A binder for this site on the CobW/HypB/UreG nucleotide-binding domain-containing protein from the Chryseobacterium group had to satisfy the exposed backbone of a strand, cover the hydrophobic side chains beside it, and accommodate charged loops at the rim. The starting design, an 85-residue minibinder, paired its own short strand with the target's and set three helices around it. All structures and binding outcomes here were computed from modeled complexes rather than measured.

Target sequence: MNFLLFGGQPDSGKTSTVTRLTDVLLLPPFIFTVADGTFPPTRGTDFLILLHRTFNEQSQYIIVNSPSDDALVINNLRDFTIKHSDKDIDVVLSSVRDIG

Starting binder: MKNFSKKERKVIKEMKKYVREGEVVNVDKGTFKERLATALRLLAKLMAEAERERREEEGEEEEEEEVYEELIELGKEALELLLNQ

Predicted complex (target, then binder):
């Protein structure tokens, strides 16, 4: 499983960038569906979801985690990933709070 | 101590590595559209690499290359759609 991380200063647009990327993934040509979690979130809130599609007769899974604020967020991402450990997760897409 | 399955322990091990080995998009740099374009390109690459690794373990060479190329082309197409908004 590979990781794509979004870093930057607080209020730098990490959540909006992750949210917009998710919008693109739900539209042609990708056409993912939300297999777990809720999307779109209540306006101005974070989300944690599982995206799924079938591509060339195989399942593709992406976990998308918009929050980055503390250890509780990281534990929630870990627990969510473990919940879906029966699946081959291709990418975990996550905001992170410290990139330097 | 919780009893995790073999698959669950593998996930925990991989999660511990993600800060060191992940691809990073810096949202402090570039325009919003430029950051999304970079993210889509990297996402398509990472999905293709994950699929290639899985297929190599299964020995499916011909499907591997075709799937890899299709994922890269989907990323380019998504980028074009983003830039036309």
């Amino acid at each position: 499983m590979n990781f794509l991380l979004f870093g930057g200063q607080p209020d730098s647009g990490k959540t909006s960038t992750v949210t917009r990327l998710t919008d693109v993934l739900l539209l042609p040509p990708f056409i993912f569906t939300v297999a777990d979690g809720t999307f779109p979130p209540t306006r101005g809130t974070d989300f944690l979801i599982l995206l799924h599609r079938t591509f060339n007769e195989q399942s593709q899974y992406i976990i998308v985690n918009s929050p980055s604020d503390d250890a509780l967020v990281i534990n929630n991402l870990r627990d969510f990933t473990i919940k879906h450990s029966d699946k081959d997760i291709d990418v975990v897409l996550s905001s992170v709070r410290d990139i330097g | 101590m919780k009893n995790f399955s073999k698959k669950e322990r593998k996930v925990i091990k991989e999660m511990k590595k993600y800060v060191r080995e992940g691809e990073v998009v810096n949202v402090d740099k570039g325009t919003f559209k430029e950051r999304l374009a970079t993210a889509l390109r990297l996402l398509a690459k990472l999905m293709a690499e994950a699929e290639r690794e899985r297929r190599e373990e299964e020995g499916e060479e011909e499907e591997e290359e075709e799937v890899y190329e299709e994922l890269i082309e989907l990323g380019k197409e998504a980028l074009e759609l983003l830039l036309n908004q």

Each variant was compared with the parent sequence, meaning the best design up to that point. Substitutions always refer to the binder.

## Glu77Ala

Once Glu77Ala was introduced, the design was predicted to be neither a tighter nor a weaker binder. Glu77, on the third helix, had rested against the target's Pro29, whereas alanine made no lasting contact. A hydrogen bond from binder Gln85 to target Arg20 also disappeared. Both interactions seemed dispensable, and the parent sequence was kept.

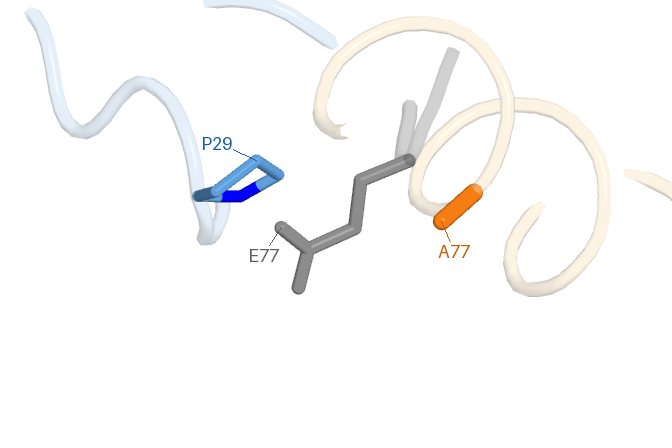
Glu77Ala beside Pro29, with the old side chain in gray, the new one in orange and target residues in blue. Throughout, dashed lines are the polar contacts of just the one model drawn; the text counts only contacts that most of the models share.

## Arg54Ser and Leu81Arg

In the Arg54Ser and Leu81Arg variant, predicted binding was far weaker than in the parent sequence, and no reliable complex emerged. Arg54, on the second helix, had lain against the target's Asp88 and formed a salt bridge with its Asp90, an interaction serine cannot supply. Leu81 had only grazed target Pro28 and Pro29. Losing the charge pair was a plausible cause, but the substitutions were not tested separately. Both were discarded.

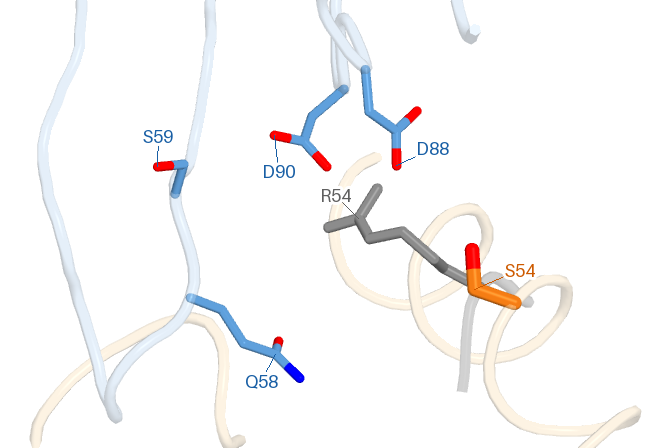
Arg54Ser near target Gln58, Ser59, Asp88 and Asp90.

## Val27Leu and Leu74Val

Here Val27Leu and Leu74Val kept predicted binding about steady. In the loop after the binder's strand, Leu27 retained valine's backbone hydrogen bond to target Gly7 and its contacts with Phe6, Lys14 and Thr17, while trading side-chain contact with Ser12 for Gly7. On the third helix, the shorter Val74 still reached target Pro29 and Phe30 but lost Phe55. These hydrophobic exchanges appeared tolerable together and were not adopted.

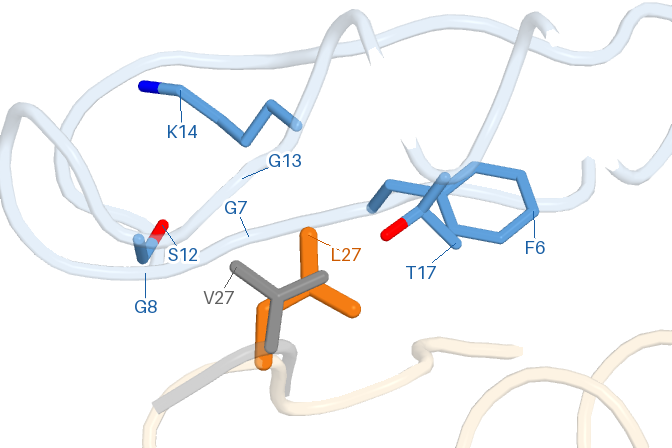
Val27Leu among target Phe6, Gly7, Ser12, Lys14 and Thr17.

## Glu23Gln and Arg54Ala

With Glu23Gln and Arg54Ala, the predicted interaction was strongly disfavored, and the binder could not be placed with confidence. Glu23 had paired with target Phe3 and Leu5 through backbone atoms, which glutamine also offers. Alanine at 54 removed the charge that had met target Asp90. Two failed variants now shared the loss of Arg54, which implicated it without isolating it. The parent sequence stayed.

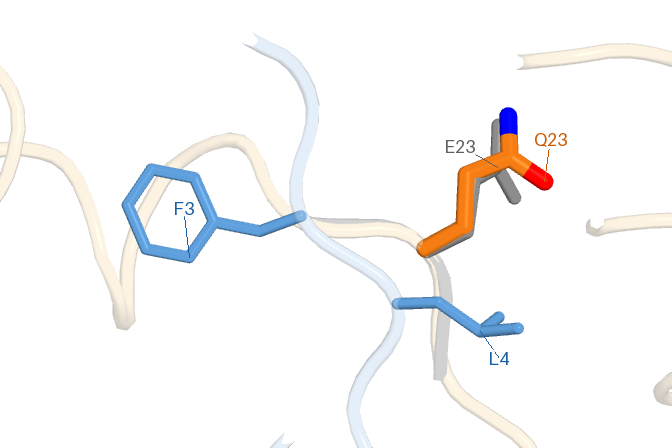
Glu23Gln next to target Phe3 and Leu4.

## Glu49Lys

When Glu49Lys was engineered into the binder, the modeled target found it an essentially unchanged partner. Both side chains at this second-helix position only brushed the target's Asn2, so the charge reversal probably had little to act on. It was not retained.

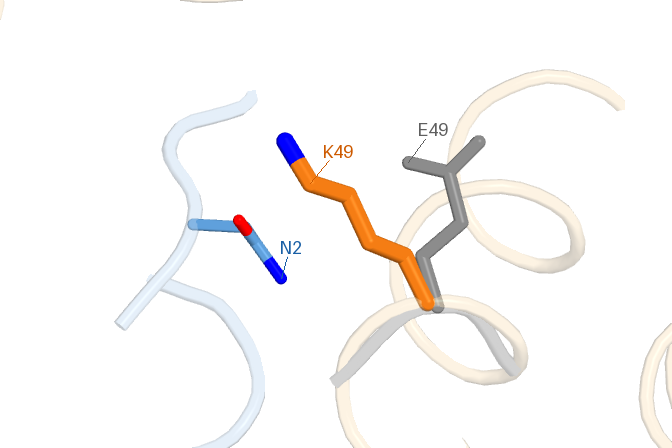
Glu49Lys near target Asn2.

## Glu23Val and Leu40Ile

Once Glu23Val and Leu40Ile were introduced, the design became a far tighter binder in the prediction. Val23 preserved the backbone bonds to target Phe3 and Leu5 and added side-chain contact with Leu4. Valine favors strand geometry and suits a hydrophobic neighbor better than glutamate does. Ile40, on the second helix, stayed against target Val24 but lost Leu21.

Elsewhere, binder Met47 reached target Phe32 and binder Arg55 hydrogen-bonded to target Gln58, while binder Leu71 and Leu74 left target Phe55. The gain could not be assigned to either substitution alone, and both entered the parent sequence.

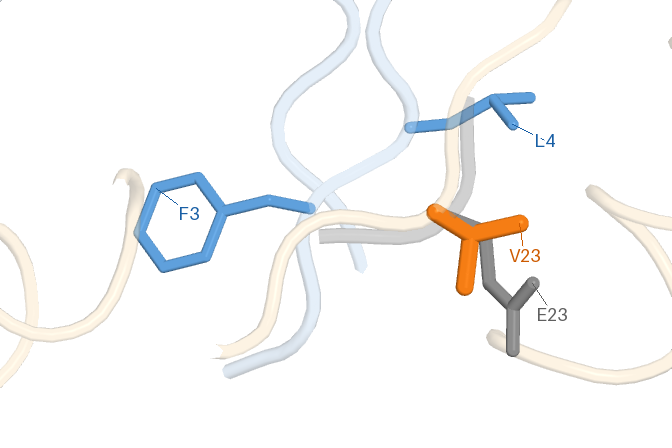
Glu23Val alongside target Phe3 and Leu4.

## Tyr18Phe and Val27Gly

In the Tyr18Phe and Val27Gly variant, computed binding was much weaker, with no trustworthy binding arrangement. Tyr18, on the first helix, had contacted target Phe3, Leu5 and Val96; phenylalanine keeps the ring but lacks the hydroxyl. Glycine removed the side chain that had sat against target Phe6, Ser12, Lys14 and Thr17, and may have loosened the loop. That was the more drastic chemical change, though either could have contributed. Neither was kept.

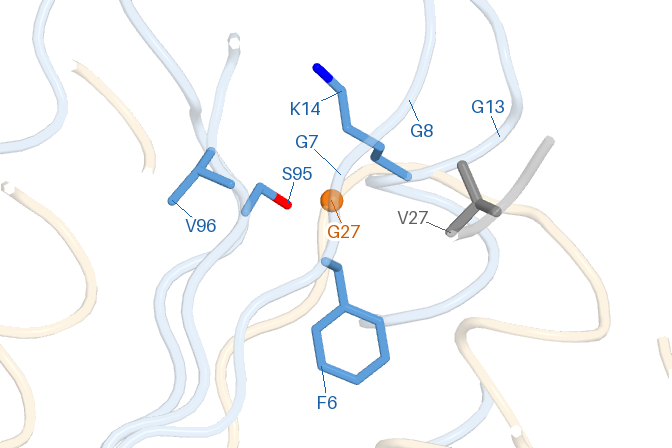
Val27Gly, with the variant laid onto the earlier design's pose, near target Phe6, Gly7, Gly13 and Lys14.

## Val27Thr

Here Val27Thr sharply lowered predicted binding and left the binder's placement uncertain. Threonine has nearly the shape of valine but replaces a methyl group with a hydroxyl. In the space bounded by target Phe6, Lys14 and Thr17, that hydroxyl may have given up water without finding a hydrogen-bond partner. This single substitution showed how sensitive position 27 was, and valine remained.

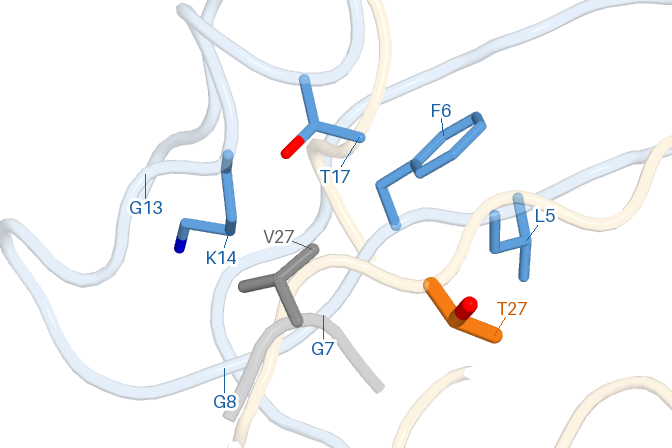
Val27Thr, with the variant superimposed on the earlier design's pose, near target Phe6, Gly7, Lys14 and Thr17.

## Met15Asp and Val27His

With Met15Asp and Val27His, interaction with the target was predicted to be disfavored. Met15, on the first helix, had covered target Leu77, Arg78 and Thr81, whereas the short, charged aspartate scarcely reached Ile74. Binder Glu8 and Val11 also lost contacts on that side.

His27 kept valine's contacts, added target Gly13, and hydrogen-bonded to Thr17 and the Gly7 backbone. Finding such partners might explain why this polar residue retained a defined complex where threonine had not. The reduced first-helix packing was a plausible source of the decline, but the pair was not separated. The variant was dropped.

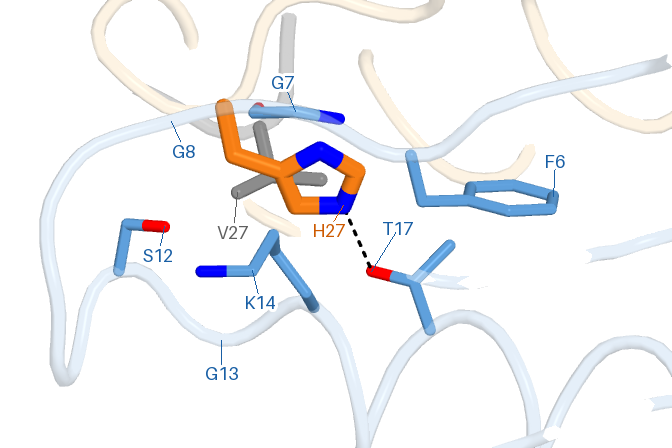
Val27His among target Phe6, Gly7, Gly13, Lys14 and Thr17.

## Val19Arg

When Val19Arg was engineered into the binder, the modeled target found it a tighter partner. Val19, on the first helix, had made no persistent contact. The longer arginine lightly touched target Leu5, Arg97, Asp98 and Ile99, and binder Met47 gained contact with target Asp90. Attraction to Asp98 may have helped, but no salt bridge appeared, and such faint contacts did not fully explain the gain. Arg19 joined the parent sequence.

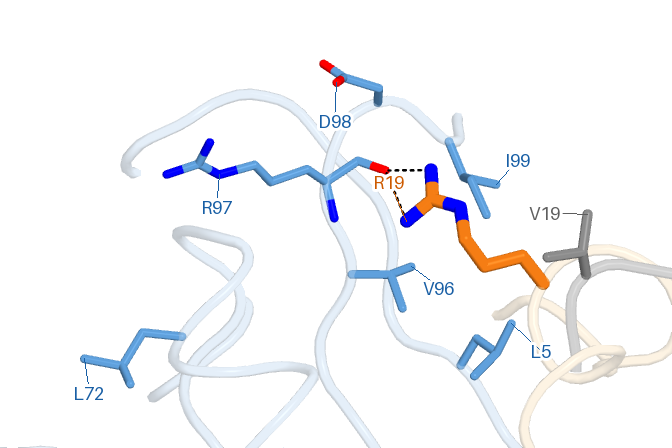
Val19Arg near target Leu5, Arg97, Asp98 and Ile99.

## Glu77Arg

Once Glu77Arg was introduced, predicted affinity stayed about the same. Arginine leaned on the target's Pro29 just as glutamate had. Acidic, basic and small side chains had now performed alike here, suggesting that this edge position contributed little. Glu77 was kept.

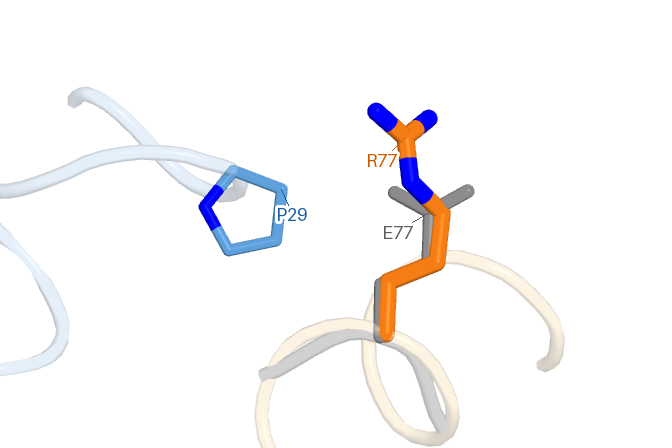
Glu77Arg beside target Pro29.

## Arg19Val and Val23Glu

In the Arg19Val and Val23Glu variant, the predicted bond with the target was weaker than in the parent sequence. These reversions left Ile40 as the only difference from the start. Val19 grazed only target Leu5, no longer reaching Arg97, Asp98 or Ile99. Glu23 maintained the strand pairing but lost target Leu4. The result supported keeping Arg19 and Val23, although it did not reveal Val23's own share.

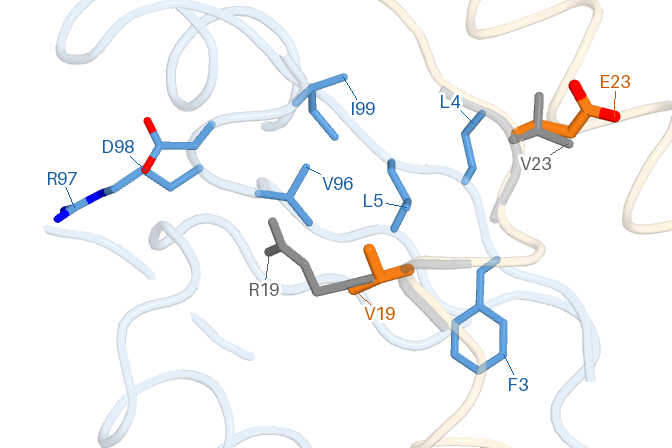
Val23Glu and Arg19Val near target Phe3, Leu4, Leu5 and Arg97 through Ile99.

## Glu14Asn

Here Glu14Asn kept computed binding roughly level. Asparagine preserved this first-helix position's contact with the target's Met1, and binder Leu71 picked up target Gln60. The negative charge appeared unnecessary, but removing it brought no advantage, so the parent sequence stood.

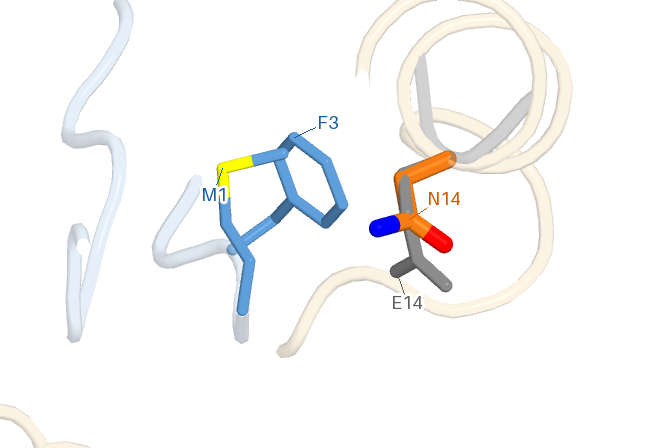
Glu14Asn near target Met1 and Phe3.

## Ile12Val and Ala78Arg

With Ile12Val and Ala78Arg, the modeled interaction was heavily disfavored. Val12, on the first helix, still met target Ile82. On the third helix, Ala78 had fitted against target Pro29 and Phe30, but arginine lost both and contacted Pro28 instead. Binder Met47 also shifted from target Phe32 to Gln60. A long, charged side chain probably fitted this close hydrophobic contact poorly, though Val12 could not be excluded as a contributor. Both were rejected.

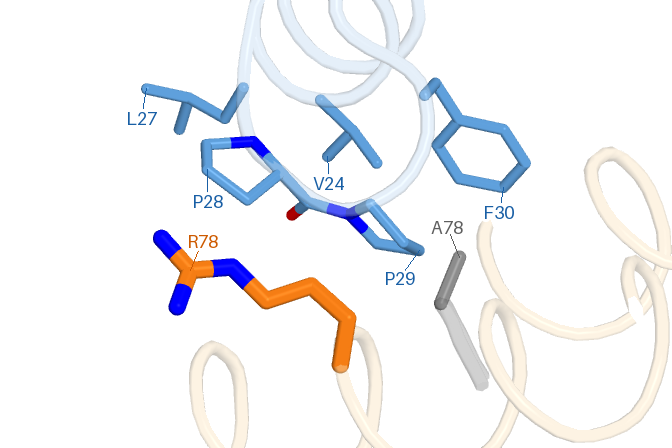
Ala78Arg near target Pro28, Pro29 and Phe30.

## Glu14Leu and Glu70Ala

When Glu14Leu and Glu70Ala were engineered into the binder, the target was predicted to find it much the same partner. Leu14 added target Phe3 to the existing Met1 contact. Ala70, on the third helix, stayed against target Phe55 but gave up glutamate's salt bridge with Arg53. A gain and a loss may have canceled, or both may have been minor. Neither substitution was carried forward.

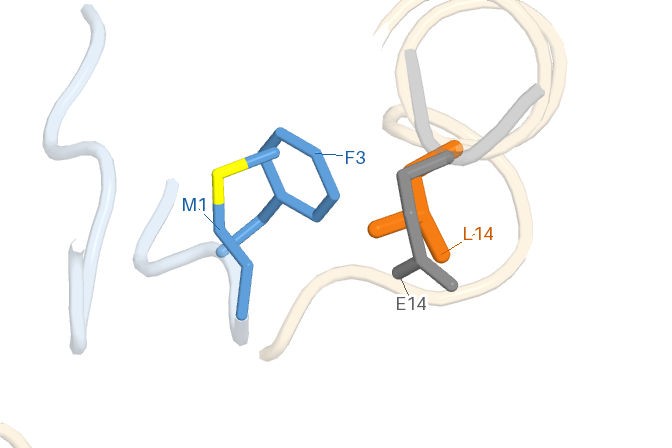
Glu14Leu beside target Met1 and Phe3.

## Val25Ile

Once Val25Ile was introduced, the design was neither appreciably tighter nor weaker in the prediction. Isoleucine maintained the strand's backbone bonds to target Leu5 and Gly7 and its contact with Phe6, while also reaching Leu4. Both residues are hydrophobic and branched at the beta carbon, and apparently served equally well. Val25 stayed.

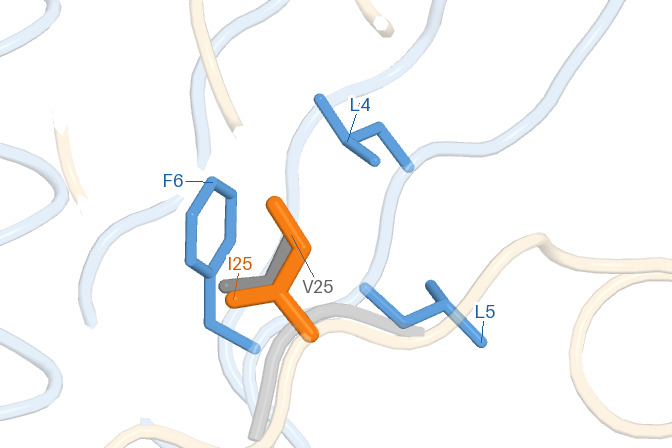
Val25Ile along target Leu4, Leu5 and Phe6.

## Glu49Leu and Leu74Arg

In the Glu49Leu and Leu74Arg variant, predicted binding was far weaker than in the parent sequence. Leu49, like glutamate, only skimmed target Asn2. Arg74 kept target Pro29 but lost Phe30, which both leucine and valine had covered. On the second helix, binder Leu46 lost its hydrogen bond to target Asn2, and Met47 lost target Ile62. Placing a charge at the Phe30 patch seemed the likelier cause, although it was not tested alone. The variant was set aside.

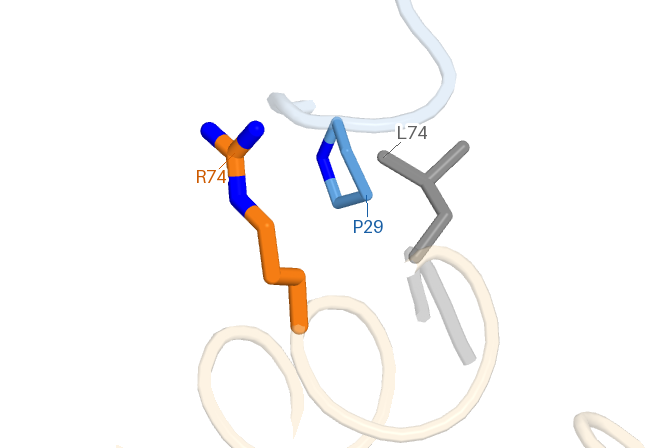
Leu74Arg near target Pro29, with the old binder laid onto the new pose.

## What the predictions favored

The best design carried Val19Arg, Glu23Val and Leu40Ile. It had a confidently modeled interface and was predicted to bind far better than the starting design.

Final binder: MKNFSKKERKVIKEMKKYRREGVVVNVDKGTFKERLATAIRLLAKLMAEAERERREEEGEEEEEEEVYEELIELGKEALELLLNQ

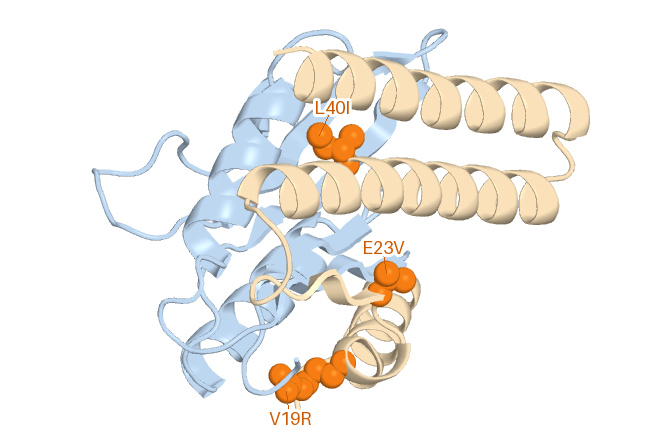
The whole final complex, with the target in pale blue, the binder in pale orange and side chains that differ from the start as orange spheres.

The predictions favored a binder strand paired with target Phe3, Leu5 and Gly7, carrying valine at 23 and valine or isoleucine at 25 to cover target Leu4 and Phe6. Position 27 suited valine or leucine, while threonine alone was enough to undo the modeled complex. Arginine was preferred to valine at 19, near the target's Arg97 to Ile99 loop.

Paired substitutions gave less certain support for Met15 against target Leu77 and Thr81, for Arg54 against target Asp88 and Asp90, and for an aliphatic residue at 74 and a small one at 78 against target Pro29 and Phe30. Binder positions 14, 49 and 77 tolerated changes of charge. The models argued for avoiding threonine or glycine at 27, the loss of Arg54, and charged side chains at 15, 74 or 78, where the binder covered hydrophobic parts of the target.